# Mutating a minibinder against trout ladderlectin

An exposed protein strand poses a double chemical problem. Its backbone amides and carbonyls need hydrogen-bond partners if water is displaced, while the surrounding side chains, some oily and some polar, need a surface that matches them. Such a site lay on the target here, the C-type lectin domain of ladderlectin from rainbow trout (Oncorhynchus mykiss).

Target sequence: GSRCFMFVETARSWPLAERHCVSLGANLASVHSSAEYQFLQEVVASKTGGFSTPWIGGFDAVQDRLWFWSDGSEFDYQNWKKGEPNNSGGREPCIVINWRDEYRWNDINCGNSFPSGVLQ

Starting 80-residue minibinder: SEKAMKEKLLEIFRRLLEDLMSKFPSFKDKLKDLQKKLEEMAKSKMTFREVFFRFKKLLDKVDPNGKFGITLFGYDDDNN

A model of the two together, with the target as the first chain:
């Protein structure tokens, strides 16, 4: 199917990023295939020079290791960096993409500020 | 459905334009013009995709320097 995305460069904490998306009638992006992920990486790279780590809609704040998408879709695809999710420090229930030298997902504290993707 | 997707897209774009006018008052006149064009698209026979890419083109024209800090882009399993 077709999906449309909005990349928002304004850095926000995860909950504020999701609230902003909800105010528009949308949610932070869910990712359901390697092809979708590659597309998001290409757009982020083209707009930021390759190293931005935006939020996506994944969280496991309710129960550790039970990941949900904020848009309510099935959590059926994962692209974690090796050794992730590790819940470092015990409070990393949110997902950024394009993390470091592997360009994969990392769990991180939701209070950090990052750009975001908005999904239709 | 095509109709449902078009209606959702239109509502997202309506709210986006209101948000941008609030944050960027100096662009208000150009953004109001874009609002009128969006409503013309809503009344037209344009599909969901046609509305998306037309709106993207018009928004890029309003903000060629990227001051809004947003980028619209489309993904299609068949076309990338």
């Amino acid at each position: 199917g077709s999906r449309c995305f909005m990349f928002v460069e304004t850095a926000r904490s995860w909950p504020l990023a999701e609230r902003h998306c909800v105010s528009l009638g949308a949610n932070l992006a869910s990712v359901h295939s390697s092809a979708e992920y590659q597309f998001l990486q290409e757009v982020v790279a083209s707009k930021t020079g390759g190293f931005s780590t935006p939020w996506i809609g994944g969280f496991d704040a309710v129960q550790d290791r039970l990941w949900f998408w904020s848009d309510g879709s099935e959590f059926d695809y994962q692209n974690w960096k090796k050794g992730e999710p590790n819940n470092s420090g015990g409070r990393e229930p949110c997902i950024v993409i394009n993390w470091r030298d592997e360009y994969r997902w990392n769990d991180i504290n939701c209070g950090n500020s990052f750009p975001s993707g908005v999904l239709q | 459905s095509e109709k449902a997707m078009k209606e959702k897209l239109l509502e997202i774009f309506r709210r986006l334009l209101e948000d941008l006018m609030s944050k960027f008052p100096s662009f208000k006149d150009k953004l109001k013009d874009l609002q009128k064009k969006l409503e013309e698209m809503a009344k037209s026979k344009m599909t969901f995709r046609e509305v998306f890419f037309r709106f993207k083109k018009l928004l890029d024209k309003v903000d060629p320097n990227g001051k809004f800090g947003i980028t619209l882009f489309g993904y299609d399993d068949d076309n990338n």

All structures were predicted, and every verdict on binding came from scoring their interfaces, with nothing measured.

In the starting model, binder residues G69, T71, F73 and Y75 paired backbone to backbone with target E9, F7, F5 and R3, and the binder's first and third helices covered the adjoining surface. Each step was compared with the best design so far, called the reference.

## Step 1: R15N

Binder R15, in the first helix, hydrogen-bonded to the backbone of target S23 and rested against L24. With asparagine there, predicted affinity was essentially unchanged, and the reference stood. N15 touched target L24 and bonded to its backbone, so one polar contact may have replaced another.

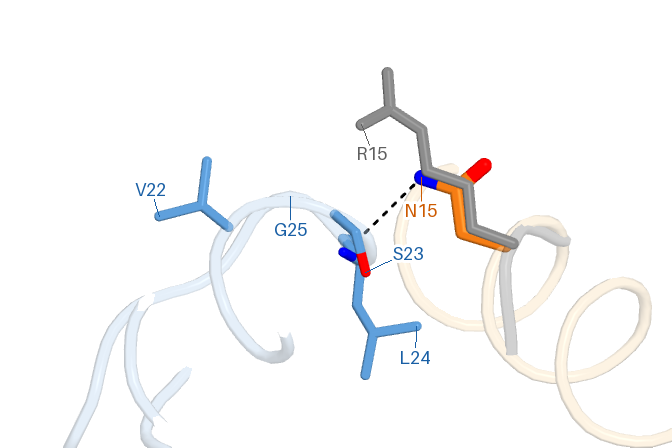
R15N beside target S23 and L24, with the old side chain in gray, the new one in orange and target residues in blue. Only one of the repeated predictions is pictured each time, with dashes for its possible hydrogen bonds; the text counts only contacts that most of the models share.

## Step 2: D19E and I70T

Binder D19, in the first helix, hydrogen-bonded to target H20, while strand residue I70 lay against target M6 and V8. The double mutant was a far poorer predicted binder and was discarded. No reliable pose emerged. Threonine may have weakened a hydrophobic contact, but this step alone could not separate the mutations.

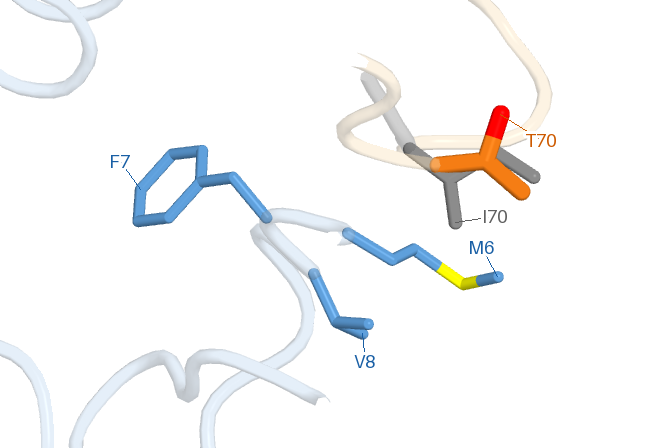
I70T near target M6, F7 and V8, with the variant laid onto the reference pose.

## Step 3: Y75L

On the binder strand, Y75 paired with target R3 and spread its side chain over R3, F5, A35, E36 and F39. Leucine scored level with the reference and was not adopted. It kept the backbone bond but packed only against F39, suggesting that the ring's wider coverage was dispensable.

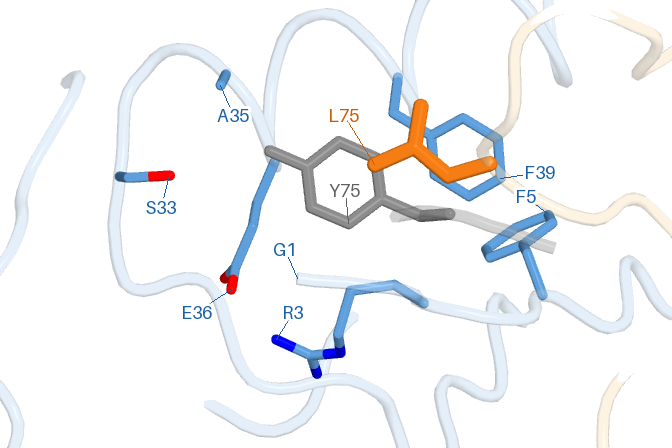
Y75L among target R3, F5, A35, E36 and F39.

## Step 4: F52Y

F52, in the binder's third helix, sat against target C4. Predicted affinity decreased with tyrosine, so phenylalanine stayed. The variant could not be placed with confidence, but one possible cause was the cost of burying a hydroxyl without a partner.

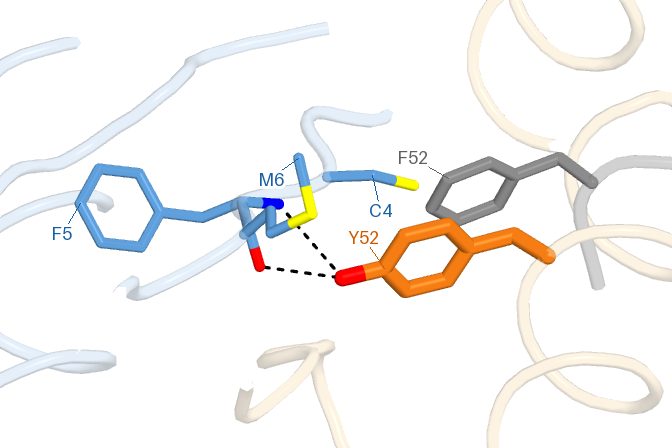
F52Y beside target C4, F5 and M6.

## Step 5: F73A

Binder strand residue F73 paired with target F5 and contacted F39 and V43 on a target helix. The alanine variant was about as likely to bind, by the model, and was set aside. A73 retained these contacts, which implied that a small side chain sufficed.

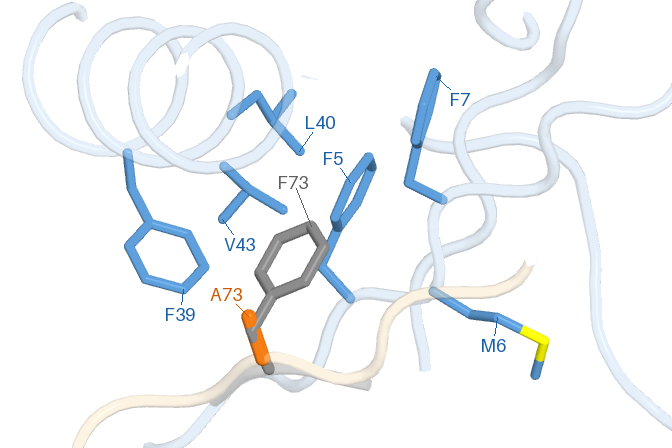
F73A facing target F5, F39 and V43.

## Step 6: D19E

Binder D19, the hydrogen-bond partner of target H20, was now mutated alone. This variant scored above the reference and replaced it. E19 kept the bond and also packed against the histidine, probably helped by its extra methylene. Elsewhere, binder I12 gained contact with target L24, and binder R49 lost its bond to target S2. In hindsight, I70T was the likely liability in step 2.

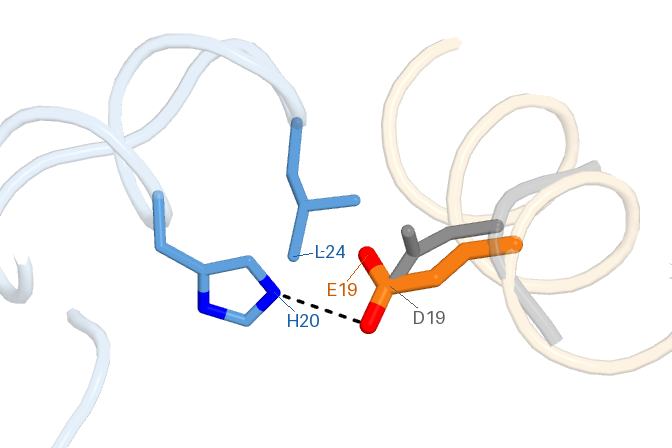
D19E next to target H20 and L24.

## Step 7: G74M

G74, in the binder strand, only grazed target R3, C4 and F39. Methionine made a better predicted binder, and G74M joined D19E in the reference. M74 lay against target S2 and C4, so its flexible, nonpolar side chain plausibly filled space that glycine had left empty.

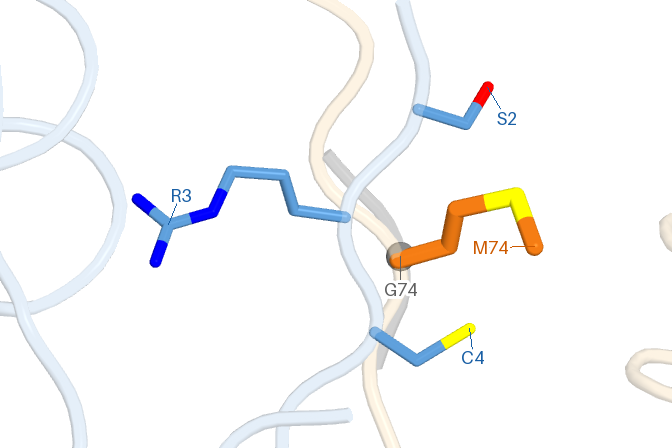
G74M alongside target S2, R3 and C4.

## Step 8: D76P

At the end of the binder strand, D76 made only glancing contact with target G1 and S2. Predicted affinity held steady with proline, which was not kept. P76 was equally peripheral. Neighboring binder D77 exchanged its hydrogen bonding to target G1 for contact with F39, changes that may have offset each other.

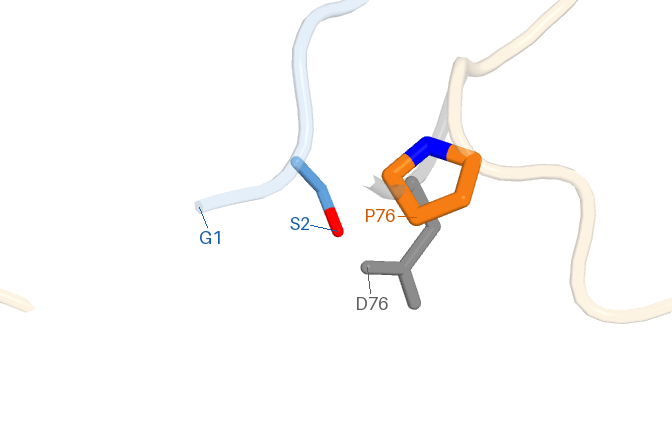
D76P near target G1 and S2.

## Step 9: R15N

Binder R15, still contacting target S23 and L24, was mutated in the reference carrying E19 and M74. The result scored about the same, and arginine remained. As before, N15 bonded to the backbone of target L24 and binder K8 to that of target G25, apparently compensating for the lost S23 bond.

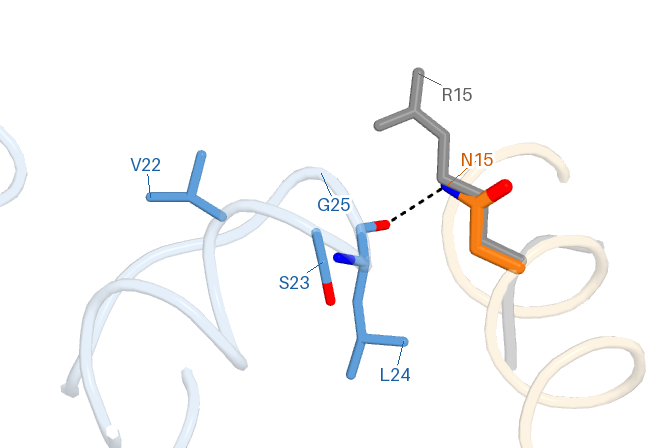
R15N against target V22, S23, L24 and G25.

## Step 10: F73W

Binder F73, paired with target F5 and resting on F39 and V43, was enlarged to tryptophan. The variant was inferior by the score and was dropped. W73 kept the same partners, so the contacts did not explain the loss. Since alanine had been tolerated, the indole may simply have been too bulky.

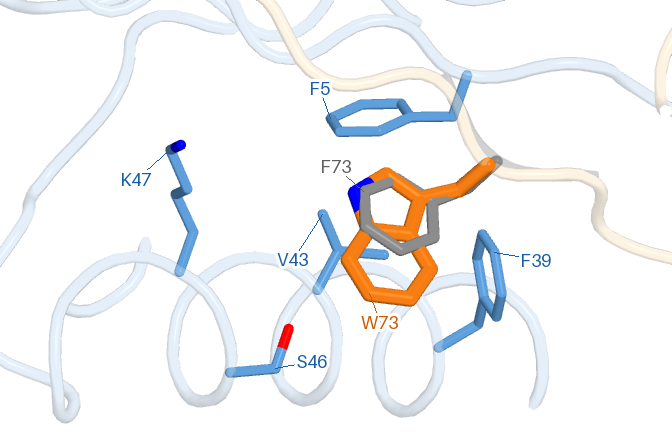
F73W among target F5, F39, V43, S46 and K47.

## Step 11: K8R and I70R

In the binder, first-helix K8 touched target Q120 and strand residue I70 touched target M6. With arginine at both positions, predicted affinity decreased sharply, and neither mutation was retained. The model gave no dependable pose. Neither change was isolated, but together with step 2 the result suggested that position 70 tolerated polar or charged groups poorly.

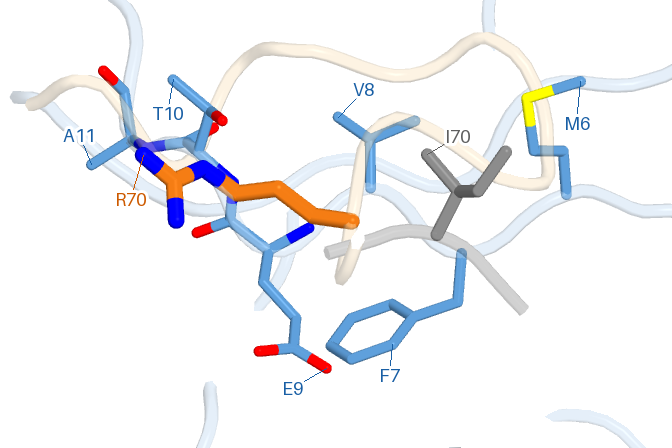
I70R near target M6, V8 and E9, with the variant superimposed on the reference pose.

## Step 12: E11N and F13Y

In the binder's first helix, E11 merely brushed target L24, and F13 had no consistent target contact. The double mutant was superior by the score and became the reference.

N11 remained marginal, whereas Y13 packed against target Q120 and hydrogen-bonded to it. Binder L9 and I12 gained contacts with target C4 and G25, respectively, while binder R15 lost its bond to target S23 and binder L16 left target M6. The tyrosine hydroxyl, a natural partner for a glutamine amide, offered a likely explanation, although neither mutation was tested alone.

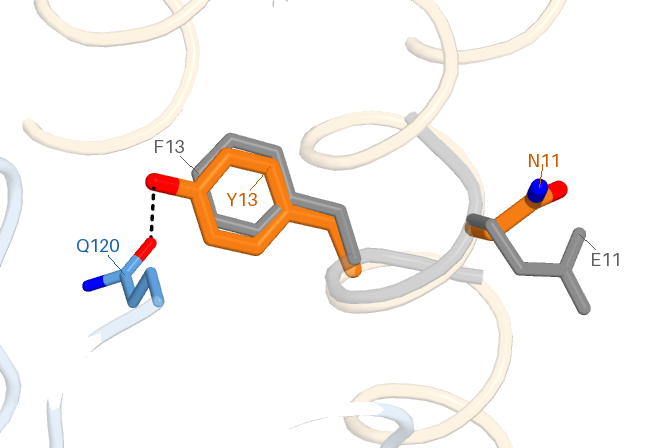
F13Y and E11N shown with target Q120.

## Step 13: F73A

In this reference, binder F73 contacted target F5, M6, F39, L40 and V43. Alanine gave a comparable predicted binder and was not carried forward. Its packing narrowed to F39 and V43, but the backbone bond to F5 survived and probably mattered more than the ring.

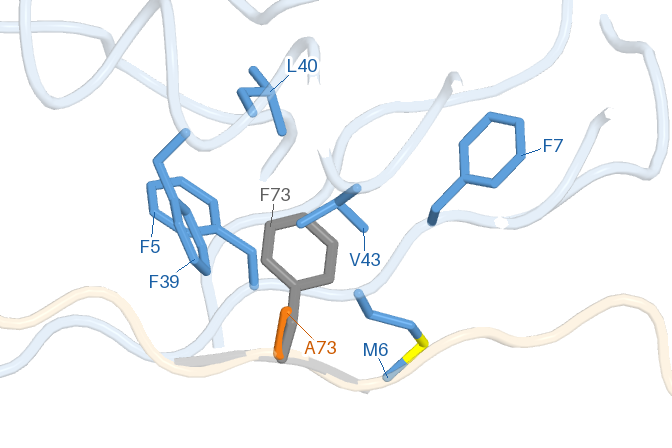
F73A amid target F5, M6, F39, L40 and V43.

## Step 14: F27K

F27, in the binder's second helix, had no lasting contact with the target. Lysine left predicted affinity about where it was, and the reference stayed. K27 also lay away from the interface, which likely explained the indifference, although binder L16 regained contact with target M6.

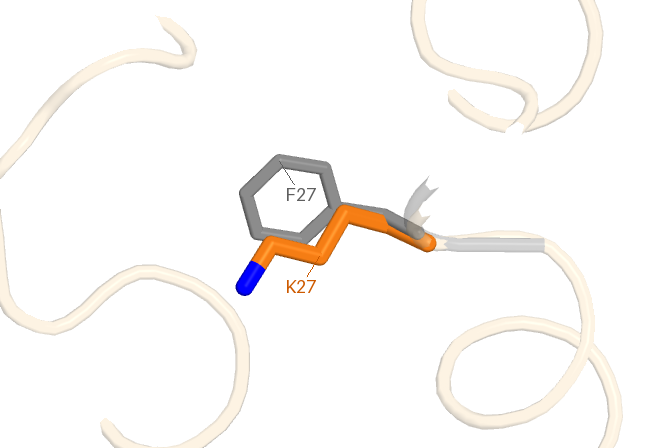
F27K, with no target residue near enough to be drawn.

## Step 15: I12V and F73A

Binder I12, in the first helix, touched target L24, G25 and Q120, while binder F73 covered the target patch around F39 and V43. Shortening both produced a design that scored on a par with the reference and did not replace it. V12 lost G25, A73 behaved as in step 13, and binder Y13 lost its hydrogen bond to target Q120. That bond alone therefore seemed unlikely to explain step 12.

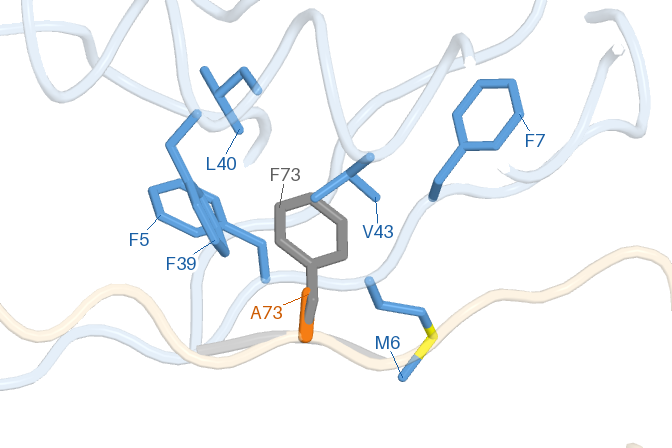
F73A in the double mutant, beside target F5, F39 and V43.

## Step 16: D76P

Binder D76, still at the fringe of target G1 and S2, was changed to proline in the reference carrying N11 and Y13. By the model, binding was about as likely as before, and aspartate stayed. P76 made little contact, and binder D77 again traded its bonding to target G1 for contact with F39, seemingly an even exchange.

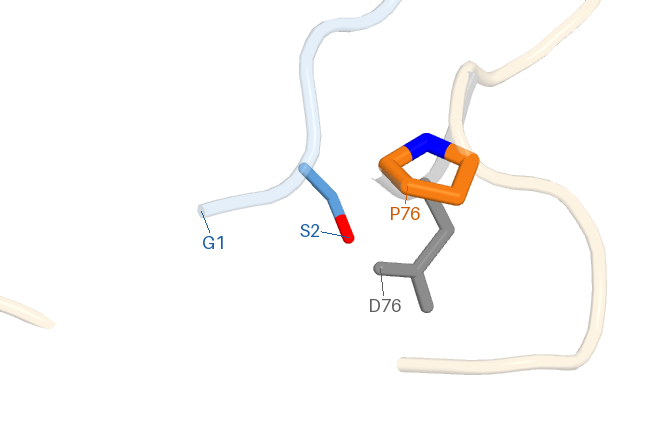
D76P beside target G1 and S2.

## The design with E11N, F13Y, D19E and G74M

The best design was the reference established in step 12. It was a far better predicted binder than the start, and its interface was modelled with confidence.

Final sequence: SEKAMKEKLLNIYRRLLEELMSKFPSFKDKLKDLQKKLEEMAKSKMTFREVFFRFKKLLDKVDPNGKFGITLFMYDDDNN

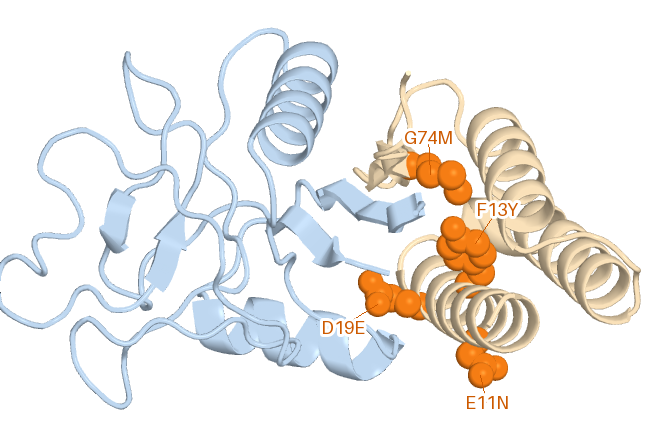
The whole final complex, with the target in pale blue, the binder in pale orange and side chains that differ from the start as orange spheres.

## What the predictions favored

The predictions favored a binder whose positions 69, 71, 73, 75 and 77 paired with the target backbone from E9 to G1. Nonpolar side chains flanked this pairing, with binder I70 and L72 on target M6, and binder L9, F48, F52 and M74 around target C4. Methionine was preferred to glycine at 74. Along the first helix, the model favored glutamate at 19 against target H20, and tyrosine at 13 against target Q120, the latter tested only together with N11.

Smaller side chains were tolerated at binder positions 12, 15, 73 and 75 without predicted benefit. The changes to avoid, by the model, were tyrosine at 52, tryptophan at 73 and, on the evidence of double mutants, a polar or charged residue at 70.